# Refining a minibinder against a RimI-like acetylase

The target is a ribosomal protein S18 acetylase RimI-like enzyme from Bacteroidota.

Target sequence: MSEMLFRARAINEADLPALLEIYASTRAEELALVPDWTEAQKRTFVTQQFMAQHQYYQELYKGADLQIIETEQQQAIGRLYVHWQYSPTEVRIMDIAILPPYRGQGLGSKLLEAVLRQGAVLGKSVTIHVEYNNPALHLYERLGFKKIGEFNTVYHLYQWKPDSTS

Starting binder: MESEKEKKARKATEDFAEAGLEFFLEITSQPGISEEELDKKLDEFIDKQAEKIAEAGFEAMVPSVKKDYKLILRELIKAELKQ

In silico complex, binder last:
Amino acid sequence: MSEMLFRARAINEADLPALLEIYASTRAEELALVPDWTEAQKRTFVTQQFMAQHQYYQELYKGADLQIIETEQQQAIGRLYVHWQYSPTEVRIMDIAILPPYRGQGLGSKLLEAVLRQGAVLGKSVTIHVEYNNPALHLYERLGFKKIGEFNTVYHLYQWKPDSTS
Amino acid sequence: MESEKEKKARKATEDFAEAGLEFFLEITSQPGISEEELDKKLDEFIDKQAEKIAEAGFEAMVPSVKKDYKLILRELIKAELKQ
Repeated sequence: MSEMLFRARAINEADLPALLEIYASTRAEELALVPDWTEAQKRTFVTQQFMAQHQYYQELYKGADLQIIETEQQQAIGRLYVHWQYSPTEVRIMDIAILPPYRGQGLGSKLLEAVLRQGAVLGKSVTIHVEYNNPALHLYERLGFKKIGEFNTVYHLYQWKPDSTS
Repeated sequence: MESEKEKKARKATEDFAEAGLEFFLEITSQPGISEEELDKKLDEFIDKQAEKIAEAGFEAMVPSVKKDYKLILRELIKAELKQ
């Protein structure tokens, strides 16, 4: 079985439907709180929430690298949003998400490792907020991230540092 | 067909997004603002917006809205202020 190849590229407006699907896949737990909503009501809310987030990132995220992740067949399967200049010493992963059918195949690790390699080239730490109940917490720890804080009792702040031997 | 409740909720969400952009611009015009003052103003802003979301019929979503948008706006503001 050949290994599936993935690539990252900058988003554009034609990607909005795919980006909405990726965003919506991350909202299942919140939508479970409104079981009495119709599917049309749920879609309307998720779409407006996505468009608000998208507008914030597009208008306010200076120097951001907003990427969509594609298969070889150019099928959109995820997003990776990175602020390379979050501070002079720090890279911030603002968002990483993969559609459910493509999770658990090592893609998340490969994406994170690529960011960490570039962080090391820049001589910067890499940070990300991760929900405390996120099943991928052990992945961040295995990659060498360490918890350095909390925000809002919901998010843990994780940090990876490049090797100090250079 | 969109109900009156759905139209009200859509409007409230659109108004929240616009208000968040205005809040961003106001805060980042004060590059000397402390993190403590930023967090205080952000909490007040988010609490007011969550109240409007609840009044529009999205009360069950208030914890999610506070979780996500508070973090997003805070991180965007902090990134802007650090440049």

Every structure and binding effect described here is a computational prediction, not a measurement.

## Step 1: Y69F

The Y69F form of the binder is predicted to grip the target far more tightly than the starting design. Tyr69, in the binder's third helix, lies against the target's Gln49, Ala52 and Tyr56 and hydrogen-bonds to the Gln49 backbone. Phenylalanine gives up that bond, keeps the ring contacts and also touches Gln53. A hydroxyl must shed water to enter an interface, and here the bond may not repay that cost. This variant becomes the current lead.

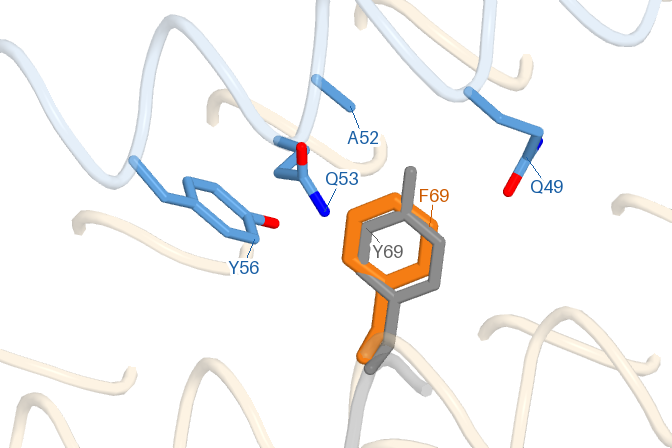
Y69F beside the target's Gln49, Ala52, Gln53 and Tyr56, with the old side chain gray, the new one orange and target residues blue. In every panel, a dashed line is a polar contact in that particular model; the text follows the consensus of the predictions, so the two can differ.

## Step 2: M61Y

Predicted affinity after M61Y stands below that of the current lead. The binder's Met61, in helix 3, reaches the target's Glu30, Val34, Trp37 and Phe45. Tyrosine retains only Phe45 and picks up Gln49. A flexible methionine probably follows this largely hydrophobic surface better than a rigid ring can. The swap is dropped.

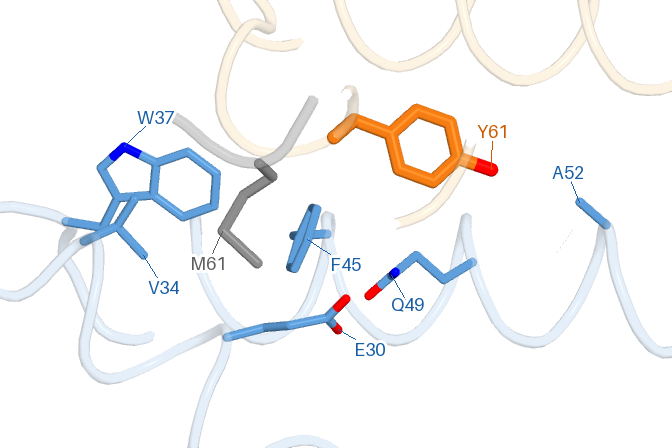
M61Y with the target's Glu30, Val34, Trp37, Phe45 and Gln49.

## Step 3: D68G and R74L

For binding to the target, D68G with R74L is predicted to be very harmful. The binder's Asp68 forms a salt bridge with the target's Arg27, whereas glycine merely grazes Tyr155. Leucine at 74 touches the target's Phe151, as arginine does. Losing the bridge and placing flexible glycine in helix 3 are plausible causes, but the paired swaps cannot be judged separately. Neither is kept.

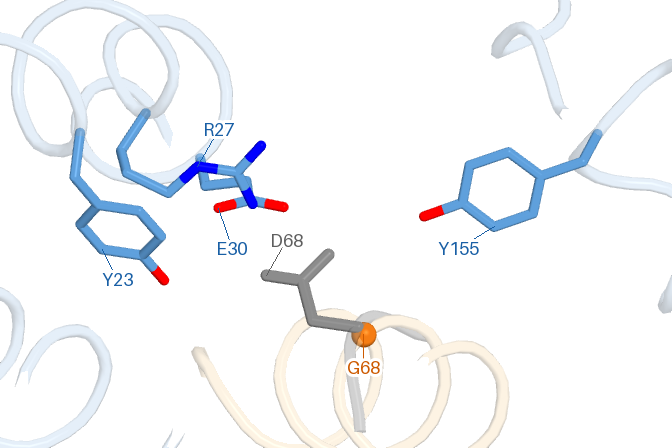
D68G near the target's Tyr23, Arg27, Glu30 and Tyr155.

## Step 4: M61A and A79K

M61A with A79K yields a binder expected to grip the target much less firmly than the current lead. Of methionine's partners on the target, Ala61 reaches only Phe45. Farther along helix 3, Lys79 keeps alanine's contact with the target's Tyr86 and adds His83. Lost hydrophobic coverage at 61 would agree with step 2, although the lysine may contribute. Both swaps are discarded.

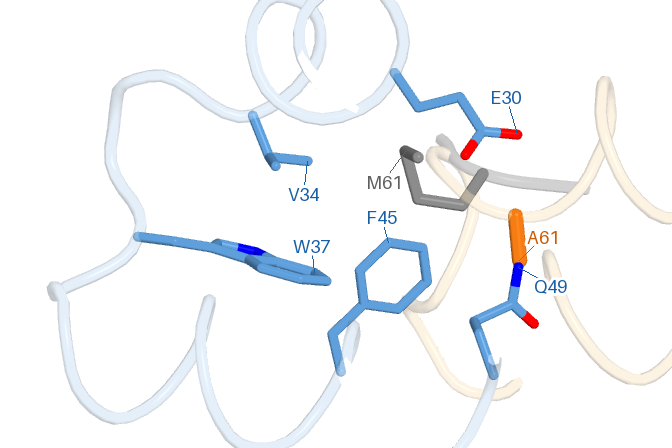
M61A with the target's Glu30, Val34, Trp37 and Phe45.

## Step 5: A17V, F24Y and K78E

What A17V, F24Y and K78E together do to predicted binding is strengthen it. In the binder's first helix, Val17 extends alanine's contact with the target's Ala52 to Gln55, while Tyr24 meets Leu60 as phenylalanine does. In helix 3, Lys78 hardly reaches the target's Tyr86, but Glu78 rests against it and forms a hydrogen bond. The binder's Lys82 also gains a salt bridge to the target's Glu90. Any of these changes may help, and all three swaps enter the current lead.

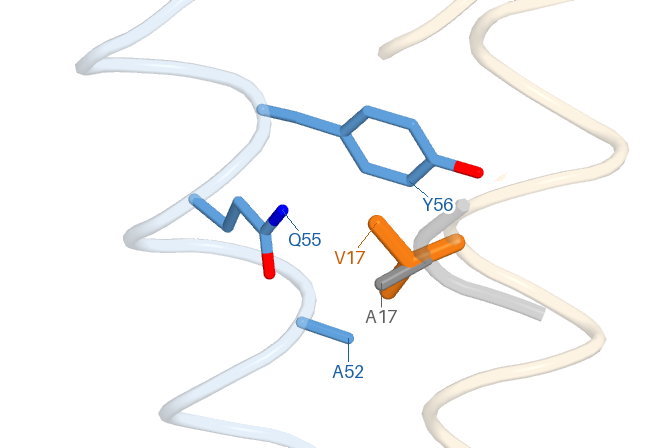
A17V beside the target's Ala52, Gln55 and Tyr56.

## Step 6: K66P, F69P and L76F

Benchmarked against the current lead, the variant with K66P, F69P and L76F ranks far lower for predicted binding. In the lead, the binder's Lys66 makes a backbone hydrogen bond with the target's Asn152, Phe69 covers the patch around Ala52, and Leu76 meets Tyr56, Leu60 and Tyr61. The variant has no reliable bound arrangement, so its contacts cannot be read. Proline lacks the amide hydrogen that holds a helix together, and two prolines probably disrupt helix 3. The lead is unchanged.

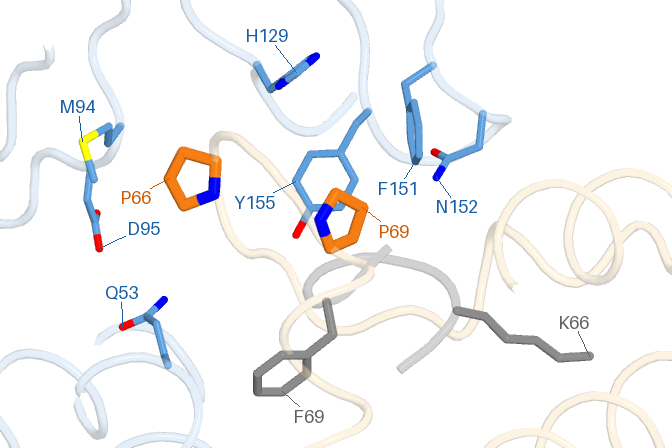
F69P and K66P, drawn with target residues including Gln53, His129, Phe151, Asn152 and Tyr155.

## Step 7: K5N and F69P

The form carrying K5N and F69P is predicted to grip the target far less tightly. Again, the binder cannot be placed with confidence. Its Lys5, in helix 1, only brushes the target's Gln41, so suspicion falls on the swap shared with step 6. Proline at 69 removes a well-seated ring and probably distorts the helix. Neither swap goes forward.

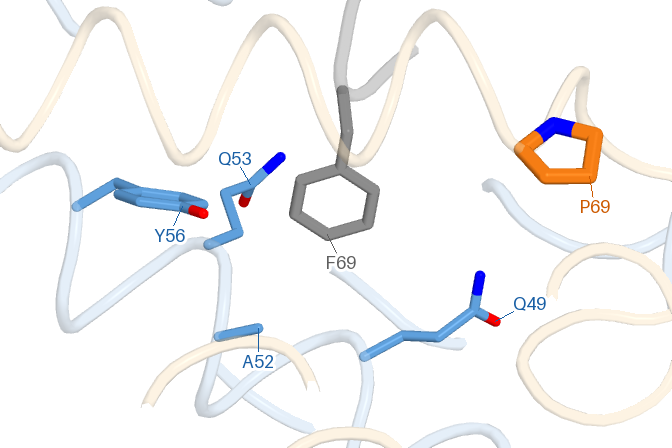
F69P, with the variant overlaid on the earlier design's pose, near the target's Gln49, Ala52, Gln53 and Tyr56.

## Step 8: L71T, R74V and L76W

Modelled affinity after L71T, R74V and L76W stands far below that of the current lead. The binder's Leu71 nestles among the target's His129, Phe151 and Tyr155, and threonine trades this packing for a hydrogen bond to Tyr155. Val74 still touches the target's Phe151. Trp76 bonds to the backbone of the target's Leu60 but loses Tyr56. The new bonds may be poor compensation for lost packing, and β-branched threonine and valine are weak helix formers. The set is rejected.

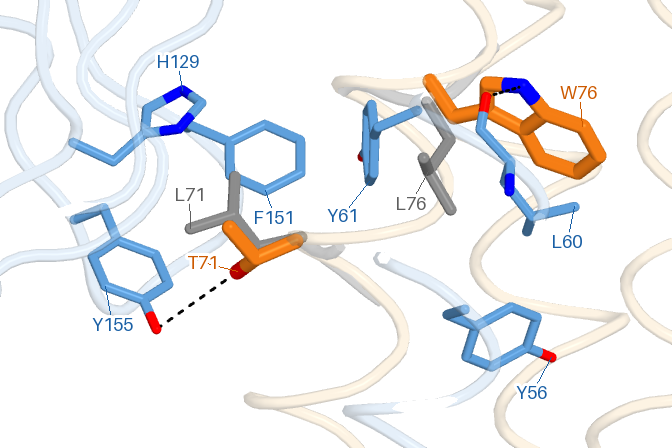
L76W and L71T with the target's Tyr56, Leu60, Tyr61, His129, Phe151 and Tyr155.

## Step 9: L76V

For predicted binding, L76V is essentially inconsequential. The binder's shorter Val76 stays against the target's Leu60 and Tyr61 while losing Tyr56. That contact therefore seems dispensable, which also makes its loss an unlikely explanation for step 8. The current lead retains leucine.

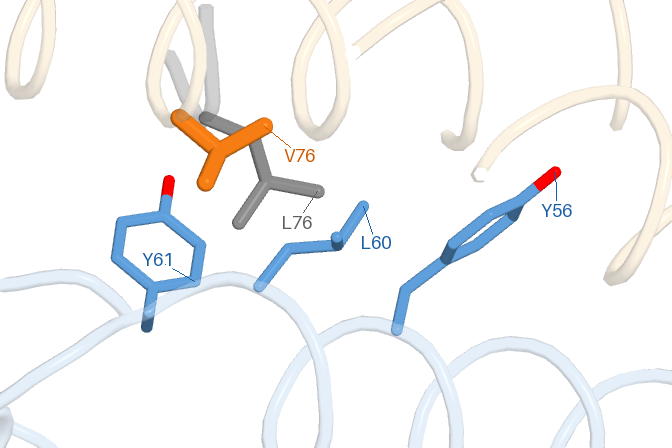
L76V beside the target's Tyr56, Leu60 and Tyr61.

## Step 10: L21E, D68Q and L71E

L21E, D68Q and L71E yield a binder predicted to grip less firmly than the current lead. In helix 1, Glu21 exchanges leucine's contacts with the target's Tyr56 and Leu60 for a hydrogen bond to Gln55, and brings negative charge near Glu59. Gln68 bonds to the target's Tyr23 but forfeits the Arg27 bridge. Glu71 bonds to the target's His129 and leaves Phe151. Charges at hydrophobic sites and the missing bridge could each be costly. None is adopted.

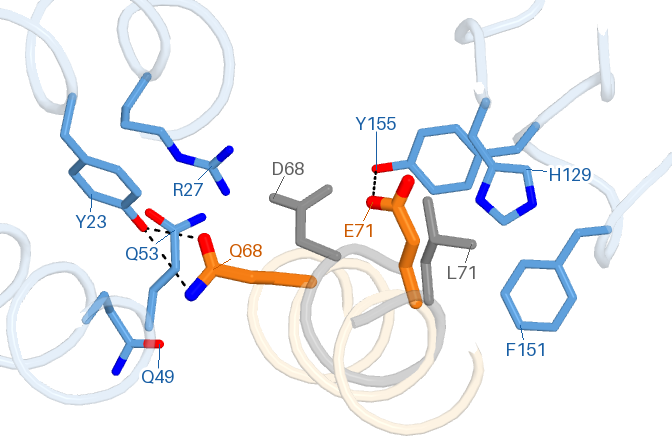
D68Q and L71E with the target's Tyr23, Arg27, His129, Phe151 and Tyr155.

## Step 11: I72T and E75N

Together, I72T and E75N leave predicted binding about as it is. In helix 3, threonine shifts position 72 from the target's Gln53 to Tyr57. The binder's Glu75 forms a salt bridge with the target's Arg92 and hydrogen bonds with Tyr61 and His129, whereas asparagine bonds to Arg92 and touches Met94. A neutral polar group may suffice here, or the swaps may offset each other. The current lead stays.

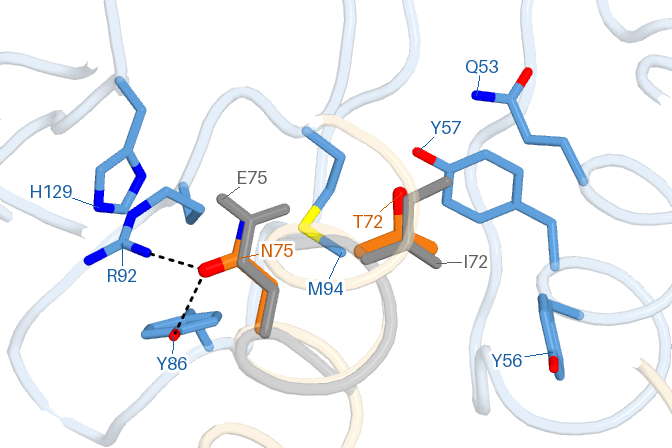
E75N and I72T among the target's Gln53, Tyr57, Arg92, Met94 and His129.

## Step 12: S64V and L76S

Against the current lead, the variant with S64V and L76S ranks higher for predicted binding. The binder's Ser64 hydrogen-bonds to the target's Glu30 and Gln49, while valine simply rests against Glu30. Ser76, like valine in step 9, retains the target's Leu60 and Tyr61. New backbone hydrogen bonds link the binder's Val17 to the target's Tyr56, and its Ile72 to the target's Tyr61. The helices may be settling into a better fit, though neither swap can be credited alone. Both join the current lead.

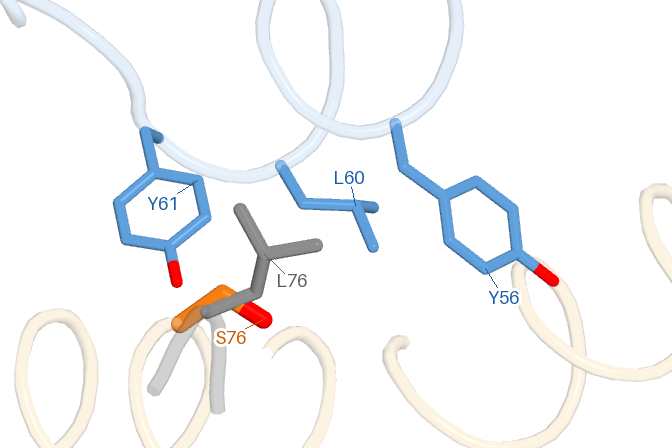
L76S beside the target's Tyr56, Leu60 and Tyr61.

## Step 13: Y24P and R74D

The form with Y24P and R74D is expected to grip the target less tightly. The binder's Pro24 still meets the target's Leu60, and Asp74 still meets Phe151, so these contacts do not explain the decline. Proline may strain helix 1, consistent with the binder's Val17 losing its backbone bond to the target's Tyr56. The pair is set aside.

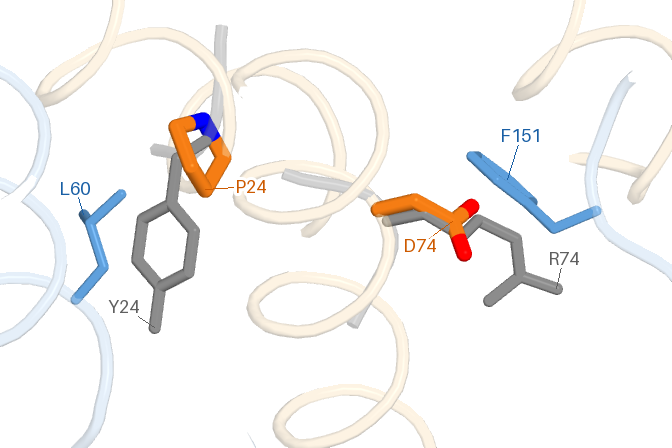
Y24P and R74D with the target's Leu60 and Phe151.

## Step 14: F69M, K70P and E75Q

Computed affinity after F69M, K70P and E75Q stands below that of the current lead. The binder's Met69 keeps the target's Ala52 and Tyr56 but loses Gln53. Pro70 stays by the target's Phe151 and gives up lysine's hydrogen bond to Asn152. Gln75 still bonds to the target's Tyr61, Arg92 and His129, but without a salt bridge. The missing ring, the helix proline and the lost charge are all possible causes. The lead is retained.

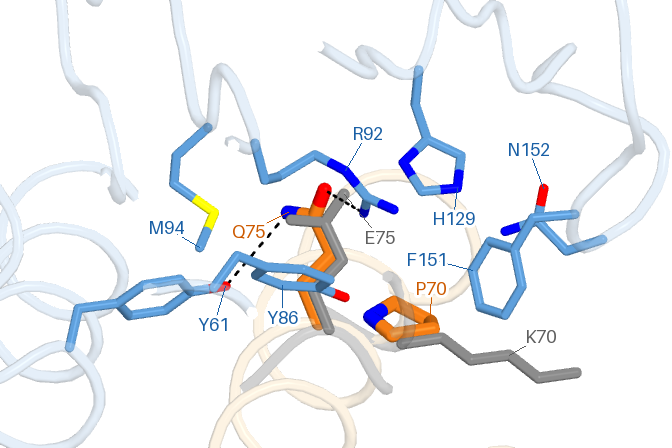
E75Q and K70P with the target's Tyr61, Arg92, His129, Phe151 and Asn152.

## Step 15: V17P and E75Q

For binding to the target, V17P with E75Q is predicted to be harmful. The binder's Pro17 still touches the target's Ala52 and Gln55, but loses both packing and backbone bonding with Tyr56. Gln75 again replaces the salt bridge to the target's Arg92 with a hydrogen bond. Since a neutral residue at 75 is tolerated in step 11, the helix 1 proline is the likelier cause. Neither swap is kept.

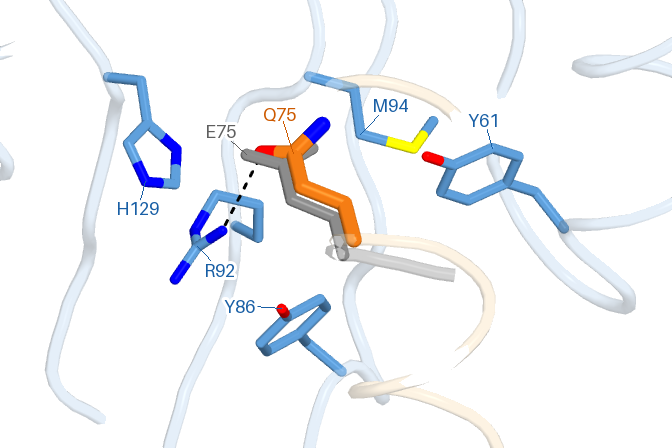
E75Q among the target's Tyr61, Tyr86, Arg92 and His129.

## Step 16: A60N, E75D and S76L

A60N, E75D and S76L yield a binder modelled to grip less firmly than the current lead. In helix 3, Asn60 leaves alanine's place against the target's Trp37 and Phe45 for Val34. The shorter Asp75 keeps the bridge to the target's Arg92 but loses the bonds to Tyr61 and His129. Restored Leu76 reaches the target's Tyr56 and Met94, while the binder's Phe16 and Val17 lose their packing against Tyr56. Extra contact at 76 apparently does not offset the losses elsewhere. These swaps are dropped.

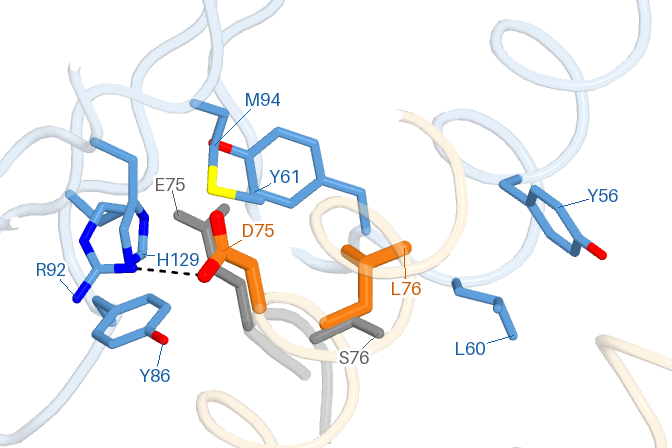
E75D and S76L with the target's Tyr56, Leu60, Tyr61, Arg92, Met94 and His129.

## The resulting design

The best design comes from step 12 and carries A17V, F24Y, S64V, Y69F, L76S and K78E. It is predicted to bind far better than the starting binder, with a confidently modelled interface.

Final sequence: MESEKEKKARKATEDFVEAGLEFYLEITSQPGISEEELDKKLDEFIDKQAEKIAEAGFEAMVPVVKKDFKLILRESIEAELKQ

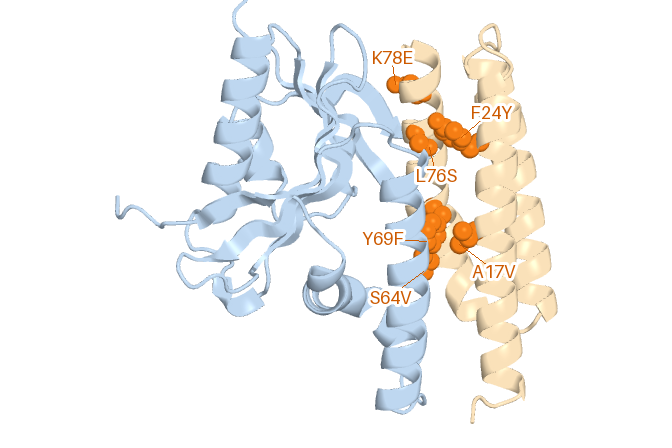
The final complex, with the target pale blue, the binder pale orange and side chains that differ from the start as orange spheres.

## What this target wants from a binder

The predictions favor an intact helix 3 carrying most of the interface, supported by helix 1. The clearest preference is phenylalanine over tyrosine at binder position 69, against the target's Ala52, Gln53 and Tyr56. Methionine also outperforms tyrosine at 61, although its contacts fade in the final model.

Other preferences rest mostly on combined swaps. They favor hydrophobic Val17 and Leu21 near the target's Tyr56, Val64 against Glu30, and Leu71 among His129, Phe151 and Tyr155. Binder position 76 needs no bulk, and serine serves in the best design. Among polar residues, the models favor Asp68 facing the target's Arg27, a hydrogen-bonding side chain such as Glu75 facing Arg92, and Glu78 beside Tyr86.

The predictions argue against proline or glycine within the helices, large aromatic rings at 76, and polar or charged replacements for Leu21 and Leu71. On this surface, an added hydrogen bond is no assurance of better predicted binding when it costs hydrophobic packing.